# Fitting a minibinder to Q553D3

The target, UniProt Q553D3 or a domain of it: NRFKSVNELYSTELSYLNSLLILRDFYFIPMEVEARVTKLFKSEEINKVFSNLKSILQISTEITHLLEERLSVSPVKIGDIFVKFAPIFKIYVEYVNNFDKVAPQLKAMTENPQSKKFFSEQRNKSRVATDINSLLIMPVQRCPRYELLLREILKHTQEDHVEFKNIKSAYESIKDINKYINDR

The starting 95-residue minibinder: GSRVKILVIVMGDSPEKLREFAERVIEEARKLAEKLGGKITVWVTEDGNRLLIVITVEGLTPEEAKEIAERLKELAEELAKKLGLEVYIIVEIEK

Computed backbone of the complex, before any changes:
């Protein structure tokens, strides 16, 4: 039903945000500290791994907050959020285009035993079984997933529903953004 | 009272122009919040050729929230055009 599909959009956004926070708090920031203090990493290496993660994290933070606020009010209206944010998702192009360089960069870095130990220690501290590569691919997968989630919500939204127009617009906008990202 | 949240994403190749944009928009936001008695919070994320600015003003009447939103959006758009920057602005007004 519609309620279940809207809640899935929110719950997966929250899960996505939590994964981005793990990347920031247990990898990005500690790696920047090590770059300054021990010189274990170069800033160039860190930037190649994470690309524009900070922008993506902030966007997900704002979407999560808006979804939380909208889910607390009846009727639930979330389509306009995605219509508004769709143009901003173009920044995902940078992340997606950089992604084929990430795994080779991480492999090169972990040939250093001190770096390999660092990544192992940070993974343990995060208490997440998922390795950094599995976290780093999530932004690549998120915009396509938004399209699928919005399509499912639209499927369960009757044409006379107050949200039909906005959900349909959101779906079409995200579909266009995914084509844009794929073409670049 | 009412709360306004404004997300401004500004991009360009000139760090100096990005900083000028942020400083002027934030300064105006602080002036408007002070004038209207609102509590302002500003968060700035710097990421390559982008700045993401989140401005929240709380403790406003609905009319005051709308006024701040309109004035800041107009300033941000005008300033981005003047400085040759690309800008996206999202405004949310809540009770």
């Amino acid at each position: 039903n519609r309620f279940k599909s809207v809640n899935e959009l929110y719950s997966t956004e929250l899960s996505y945000l939590n994964s981005l926070l793990i990347l920031r708090d247990f990898y990005f920031i500690p790696m920047e500290v090590e770059a300054r203090v021990t010189k274990l990493f170069k800033s160039e290496e860190i930037n190649k791994v994470f690309s524009n993660l900070k922008s993506i994290l902030q966007i997900s933070t704002e979407i999560t907050h808006l979804l939380e606020e909208r889910l607390s009010v009846s009727p639930v209206k979330i389509g306009d959020i995605f219509v508004k944010f769709a143009p901003i998702f173009k920044i995902y192009v940078e992340y997606v285009n950089n992604f084929d360089k990430v795994a080779p960069q991480l492999k090169a870095m972990t040939e250093n035993p001190q770096s390999k130990k660092f990544f192992s220690e940070q993974r343990n501290k995060s208490r997440v079984a998922t390795d950094i590569n599995s976290l780093l691919i999530m932004p690549v997968q998120r915009c396509p997933r938004y399209e699928l989630l919005l399509r499912e919500i639209l499927k369960h939204t009757q044409e006379d529903h107050v949200e039909f127009k906005n959900i349909k617009s959101a779906y079409e906008s995200i579909k266009d953004i995914n084509k844009y990202i794929n073409d670049r | 009272g009412s709360r306004v949240k404004i997300l401004v994403i500004v991009m360009g190749d000139s760090p100096e122009k990005l900083r000028e944009f942020a400083e002027r928009v934030i300064e105006e936001a602080r002036k408007l919040a002070e004038k209207l008695g609102g509590k302002i919070t500003v968060w700035v994320t710097e990421d390559g050729n982008r700045l993401l600015i989140v401005i929240t003003v709380e403790g406003l009447t609905p009319e005051e929230a709308k006024e701040i939103a309109e004035r800041l959006k107009e300033l941000a758009e005008e300033l981005a055009k003047k400085l040759g920057l690309e800008v996206y602005i999202i405004v949310e007004i809540e009770k």

The site is mostly helical. Target I59, F85, I88 and I91 offer a hydrophobic surface, bordered by polar S55 and Q58 and charged residues such as K54, E62, E69 and R70. The binder meets it with four strands. All structures here are computed, and every verdict on binding is a prediction drawn from the modeled interface, not a measurement.

## Mutant 1: W43V, T45E

Problem: What happens when binder strand 2 gives up a large ring and gains a negative charge?

Solution: The mutant comes out slightly behind the start in the prediction. Binder E45 forms a salt bridge with target K54, but both edited positions lose their hydrogen bonds to target Q58, and several strand 1 contacts lapse. The new charge pair may not repay those losses.

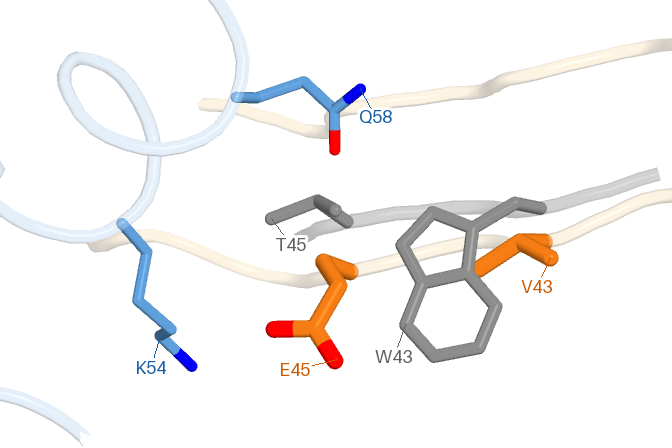
T45E and W43V beside target K54 and Q58, with old side chains gray, new ones orange and target residues blue. Dashes in these pictures mark polar contacts in a single prediction; the text goes by what most predictions agree on, which may be fewer bonds.

## Mutant 2: W43V, E92Q

Problem: Suppose W43V instead accompanies the removal of a charge from strand 4. What follows?

Solution: The pair is predicted to weaken binding, so the start remains the running best. Binder Q92 still rests against target L66, but a neutral amide cannot keep glutamate's salt bridges to target R70 and K84. That is a plausible cost, though the tryptophan's hydrogen bond and some strand 1 contacts also disappear.

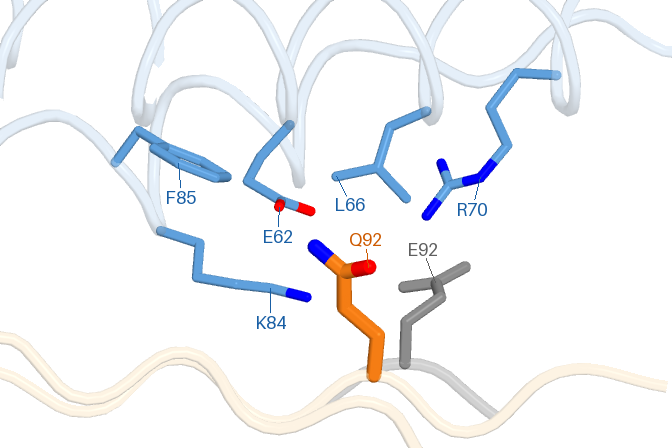
E92Q among target E62, L66, R70, K84 and F85.

## Mutant 3: W43V, Y88F

Problem: Does it matter if W43V comes with the loss of a hydroxyl on strand 4?

Solution: Predicted binding is about unchanged, and the start stays. Binder F88 covers target P87 and I88 as tyrosine does, while V43 has no lasting contact. Neither the hydroxyl nor the tryptophan's bond to target Q58 appears essential.

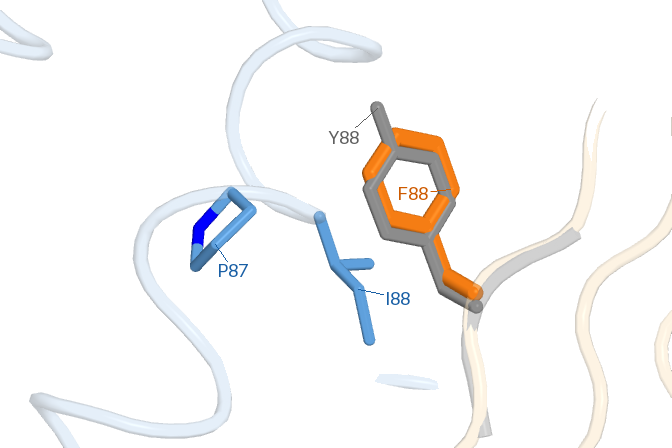
Y88F beside target P87 and I88.

## Mutant 4: I9V, D47Q

Problem: How does the binder fare with a shorter side chain on strand 1 and a longer, uncharged one on strand 2?

Solution: These edits are predicted to destabilize the complex severely and are dropped. In the running best, binder I9 lies against target I59 and I88, while binder D47 hydrogen-bonds to the backbone and side chain of target S55. Either could be an anchor, but the mutant's placement is too uncertain to reveal new contacts.

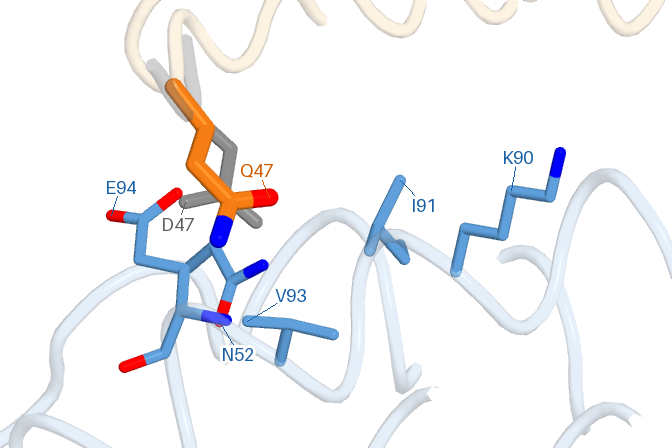
D47Q, with the old binder overlaid on the new pose, near target N52, K90, I91, V93 and E94.

## Mutant 5: W43V, T45V

Problem: What do two valines on strand 2 do?

Solution: They are predicted to improve binding slightly, and this mutant becomes the running best. Both hydrogen bonds to target Q58 go, but binder V45 nestles against target K54 and Q58. That packing, or valine's preference for strands, may explain the small gain.

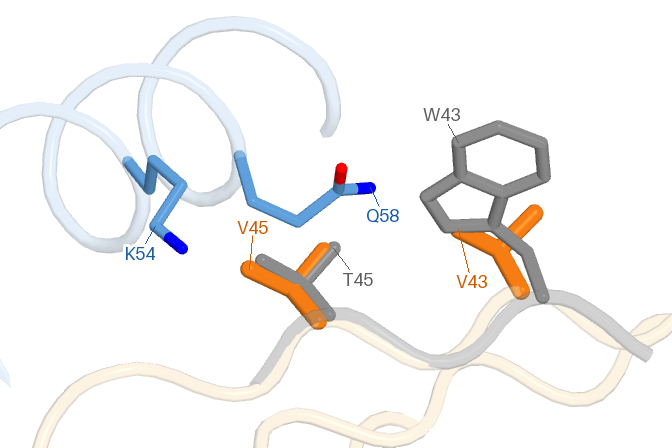
T45V and W43V beside target K54 and Q58.

## Mutant 6: I9L, V45T

Problem: What if threonine returns while leucine enters strand 1?

Solution: The prediction is about level, and neither edit is kept. Binder L9 reaches target I91 as well as I88, whereas T45 retains target K54 but loses Q58. With other contacts also shifting, gains and losses may cancel.

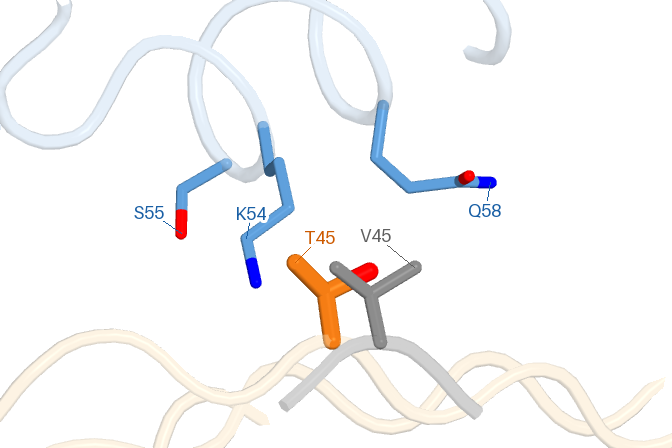
V45T near target K54, S55 and Q58.

## Mutant 7: V45T, I90M

Problem: How does the same reversal fare with a flexible methionine on strand 4?

Solution: Predicted binding hardly moves, leaving the running best in place. Binder M90 meets target K84, F85 and I88 just as isoleucine does, and T45 only grazes target K54 and Q58. Methionine seems able to adapt to the same hydrophobic space.

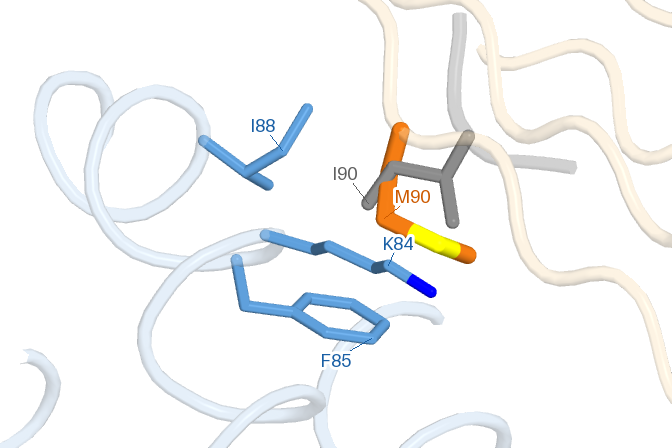
I90M beside target K84, F85 and I88.

## Mutant 8: V45T, I90W

Problem: And with tryptophan at that strand 4 position?

Solution: This mutant falls far behind in the prediction and is discarded. Binder W90 keeps target K84 and F85 but trades I88 for L66. Binder I9 also loses target I88, and binder E92 loses its bridge to target K84. Since mutant 7 shares V45T, the tryptophan is implicated, probably because its rigid bulk fits poorly.

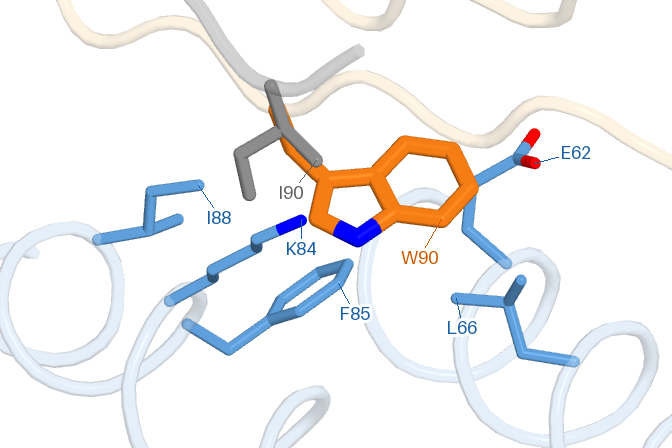
I90W among target E62, L66, K84, F85 and I88.

## Mutant 9: I9M, M11E, V45T, L52F

Problem: What comes of methionine and glutamate on strand 1, threonine on strand 2 and a ring on strand 3?

Solution: Together they are predicted to strengthen binding, and all four enter the running best. Binder M9 adds target I91 to its I88 contact, and F52 adds target I59 to S55 and Q58. Binder E11 pairs with target K90 from a previously unengaged position, while T45 swaps packing for a hydrogen bond to target Q58. Fuller hydrophobic coverage and charge pairing may both help, but no edit is isolated.

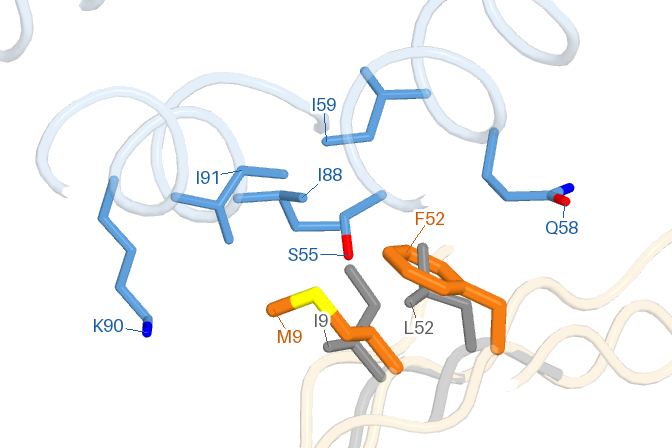
L52F and I9M among target S55, Q58, I59, I88, K90 and I91.

## Mutant 10: L7F, N49S

Problem: Does a ring on strand 1, with serine in a loop, shift the balance?

Solution: The prediction is essentially a tie, so the running best holds. Binder F7 adds target I88 to leucine's contacts with E62 and F85, and position 49 stays unengaged. Losses elsewhere, including binder F52's contact with target I59, may offset the gain.

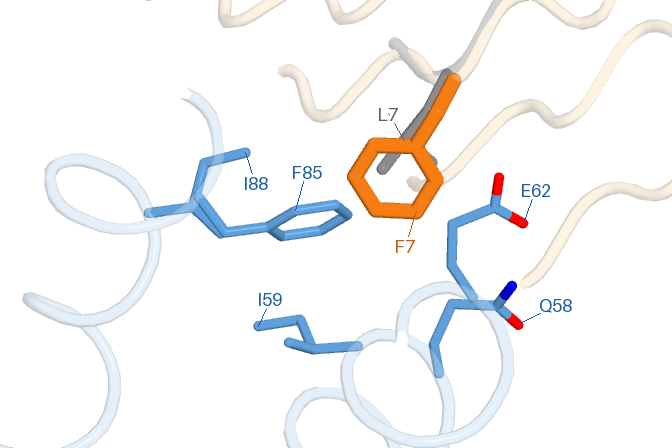
L7F among target Q58, I59, E62, F85 and I88.

## Mutant 11: I6L, L7F

Problem: What if that ring comes with an edit to its strand 1 neighbor?

Solution: Predicted binding stays about the same, and neither edit carries forward. Binder F7 touches target Q58 and I88 in addition to E62 and F85, while neither residue at binder position 6 engages the target. The contacts do not explain why the broader packing brings no gain.

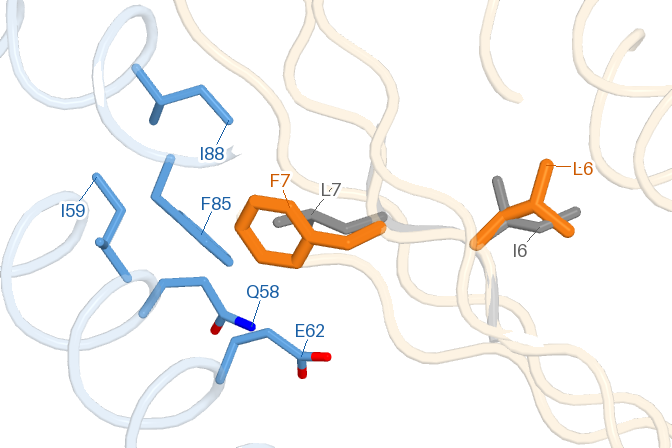
L7F and I6L near target Q58, I59, E62, F85 and I88.

## Mutant 12: K5R, T41R, V91D

Problem: What is the effect of arginines on strands 1 and 2 and an aspartate on strand 4?

Solution: The trio is predicted to stabilize the complex and joins the running best. Binder R5 keeps lysine's salt bridge to target E62 and also leans on target H65, which gains a hydrogen bond from binder E94. Binder position 41 remains unengaged, and D91 only brushes target K84, losing valine's backbone hydrogen bond. The flat guanidinium group of R5 may suit the histidine, though the credit cannot be divided among the edits.

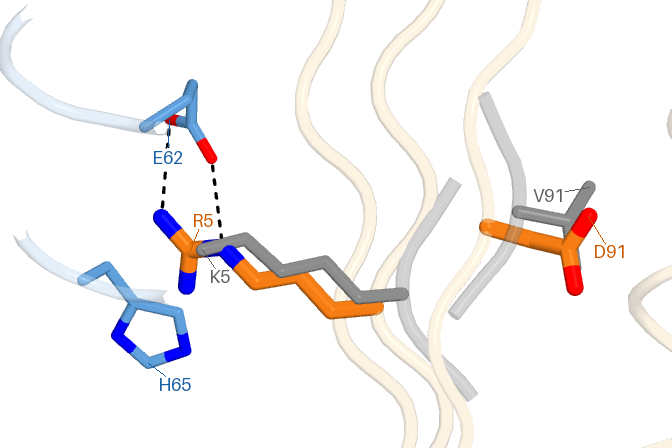
K5R and V91D, shown with target E62 and H65.

## Mutant 13: R3Y, E86W, E94R

Problem: How do two aromatics and a charge reversal across strands 1 and 4 fare?

Solution: They come out roughly even in the prediction and are not kept. Binder R94 replaces a like-charge encounter with a salt bridge to target E69, but Y3 exchanges arginine's bridge to that residue for hydrogen bonds to target H65 and E69. Binder W86 settles against target K90 as binder Y88 leaves it. The edits appear mainly to redistribute contacts.

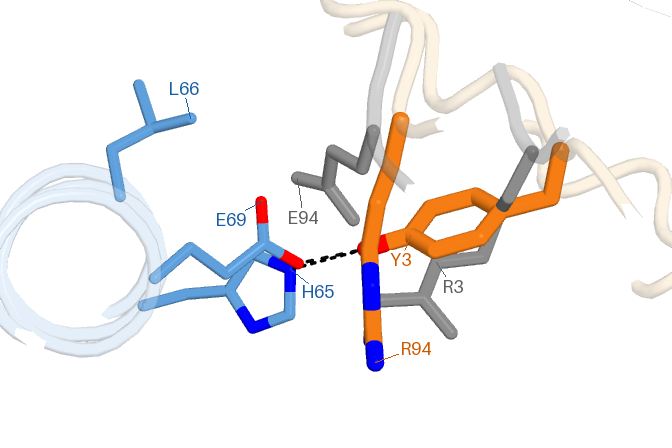
E94R and R3Y near target H65, L66 and E69.

## Mutant 14: D91Q

Problem: Does replacing this strand 4 aspartate with a neutral amide matter?

Solution: Predicted binding is little changed, and the running best stands. Both side chains only skim target K84, suggesting that the charge at binder position 91 contributes little.

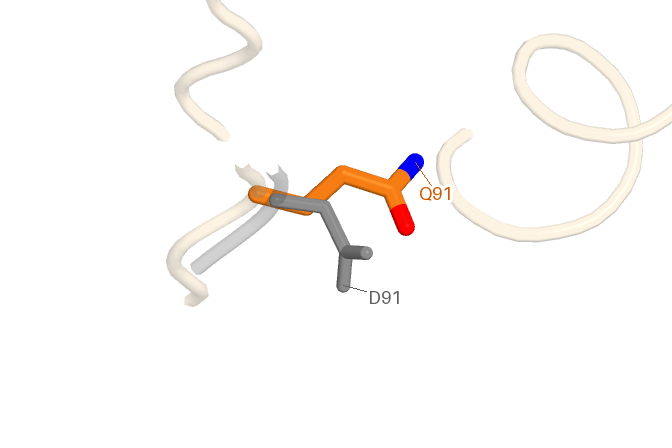
D91Q, with no target residue close enough to be drawn.

## What this target wants from a binder

The best design overall is mutant 12: GSRVRILVMVEGDSPEKLREFAERVIEEARKLAEKLGGKIRVVVTEDGNRLFIVITVEGLTPEEAKEIAERLKELAEELAKKLGLEVYIIDEIEK

It carries K5R, I9M, M11E, T41R, W43V, L52F and V91D. It comes out far ahead of the start in the prediction, and its interface is modeled with confidence.

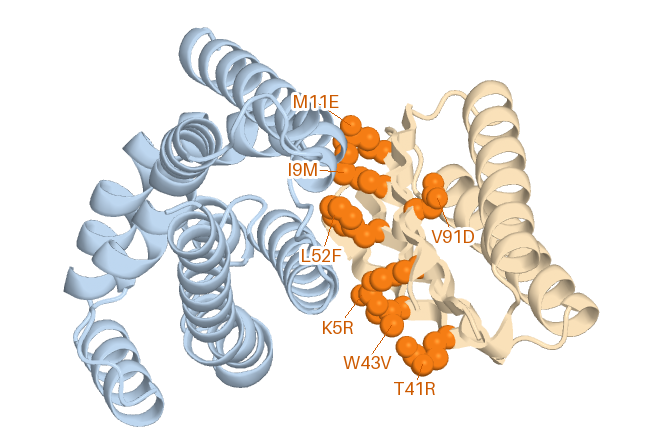
The whole final complex, with the target pale blue, the binder pale orange and side chains that differ from the start as orange spheres.

The predictions favor a hydrophobic center, with binder L7, M9, F52, Y88 and I90 covering target I59, F85, P87, I88 and I91. Phenylalanine appears tolerated at binder positions 7 and 88, as does methionine at 90. Position 43 needs no large ring, and 45 accepts threonine or valine.

Around that center, they favor complementary charges: binder R3 with target E69, binder R5 with target E62, binder E11 with target K90, and binder E92 with target R70. Binder D47 and R50 supply hydrogen bonds to target S55.

They argue most strongly against tryptophan at binder position 90 and the combination of I9V with D47Q. Alongside W43V, neutralizing binder E92 is also predicted to impair binding, and T45E to impair it slightly.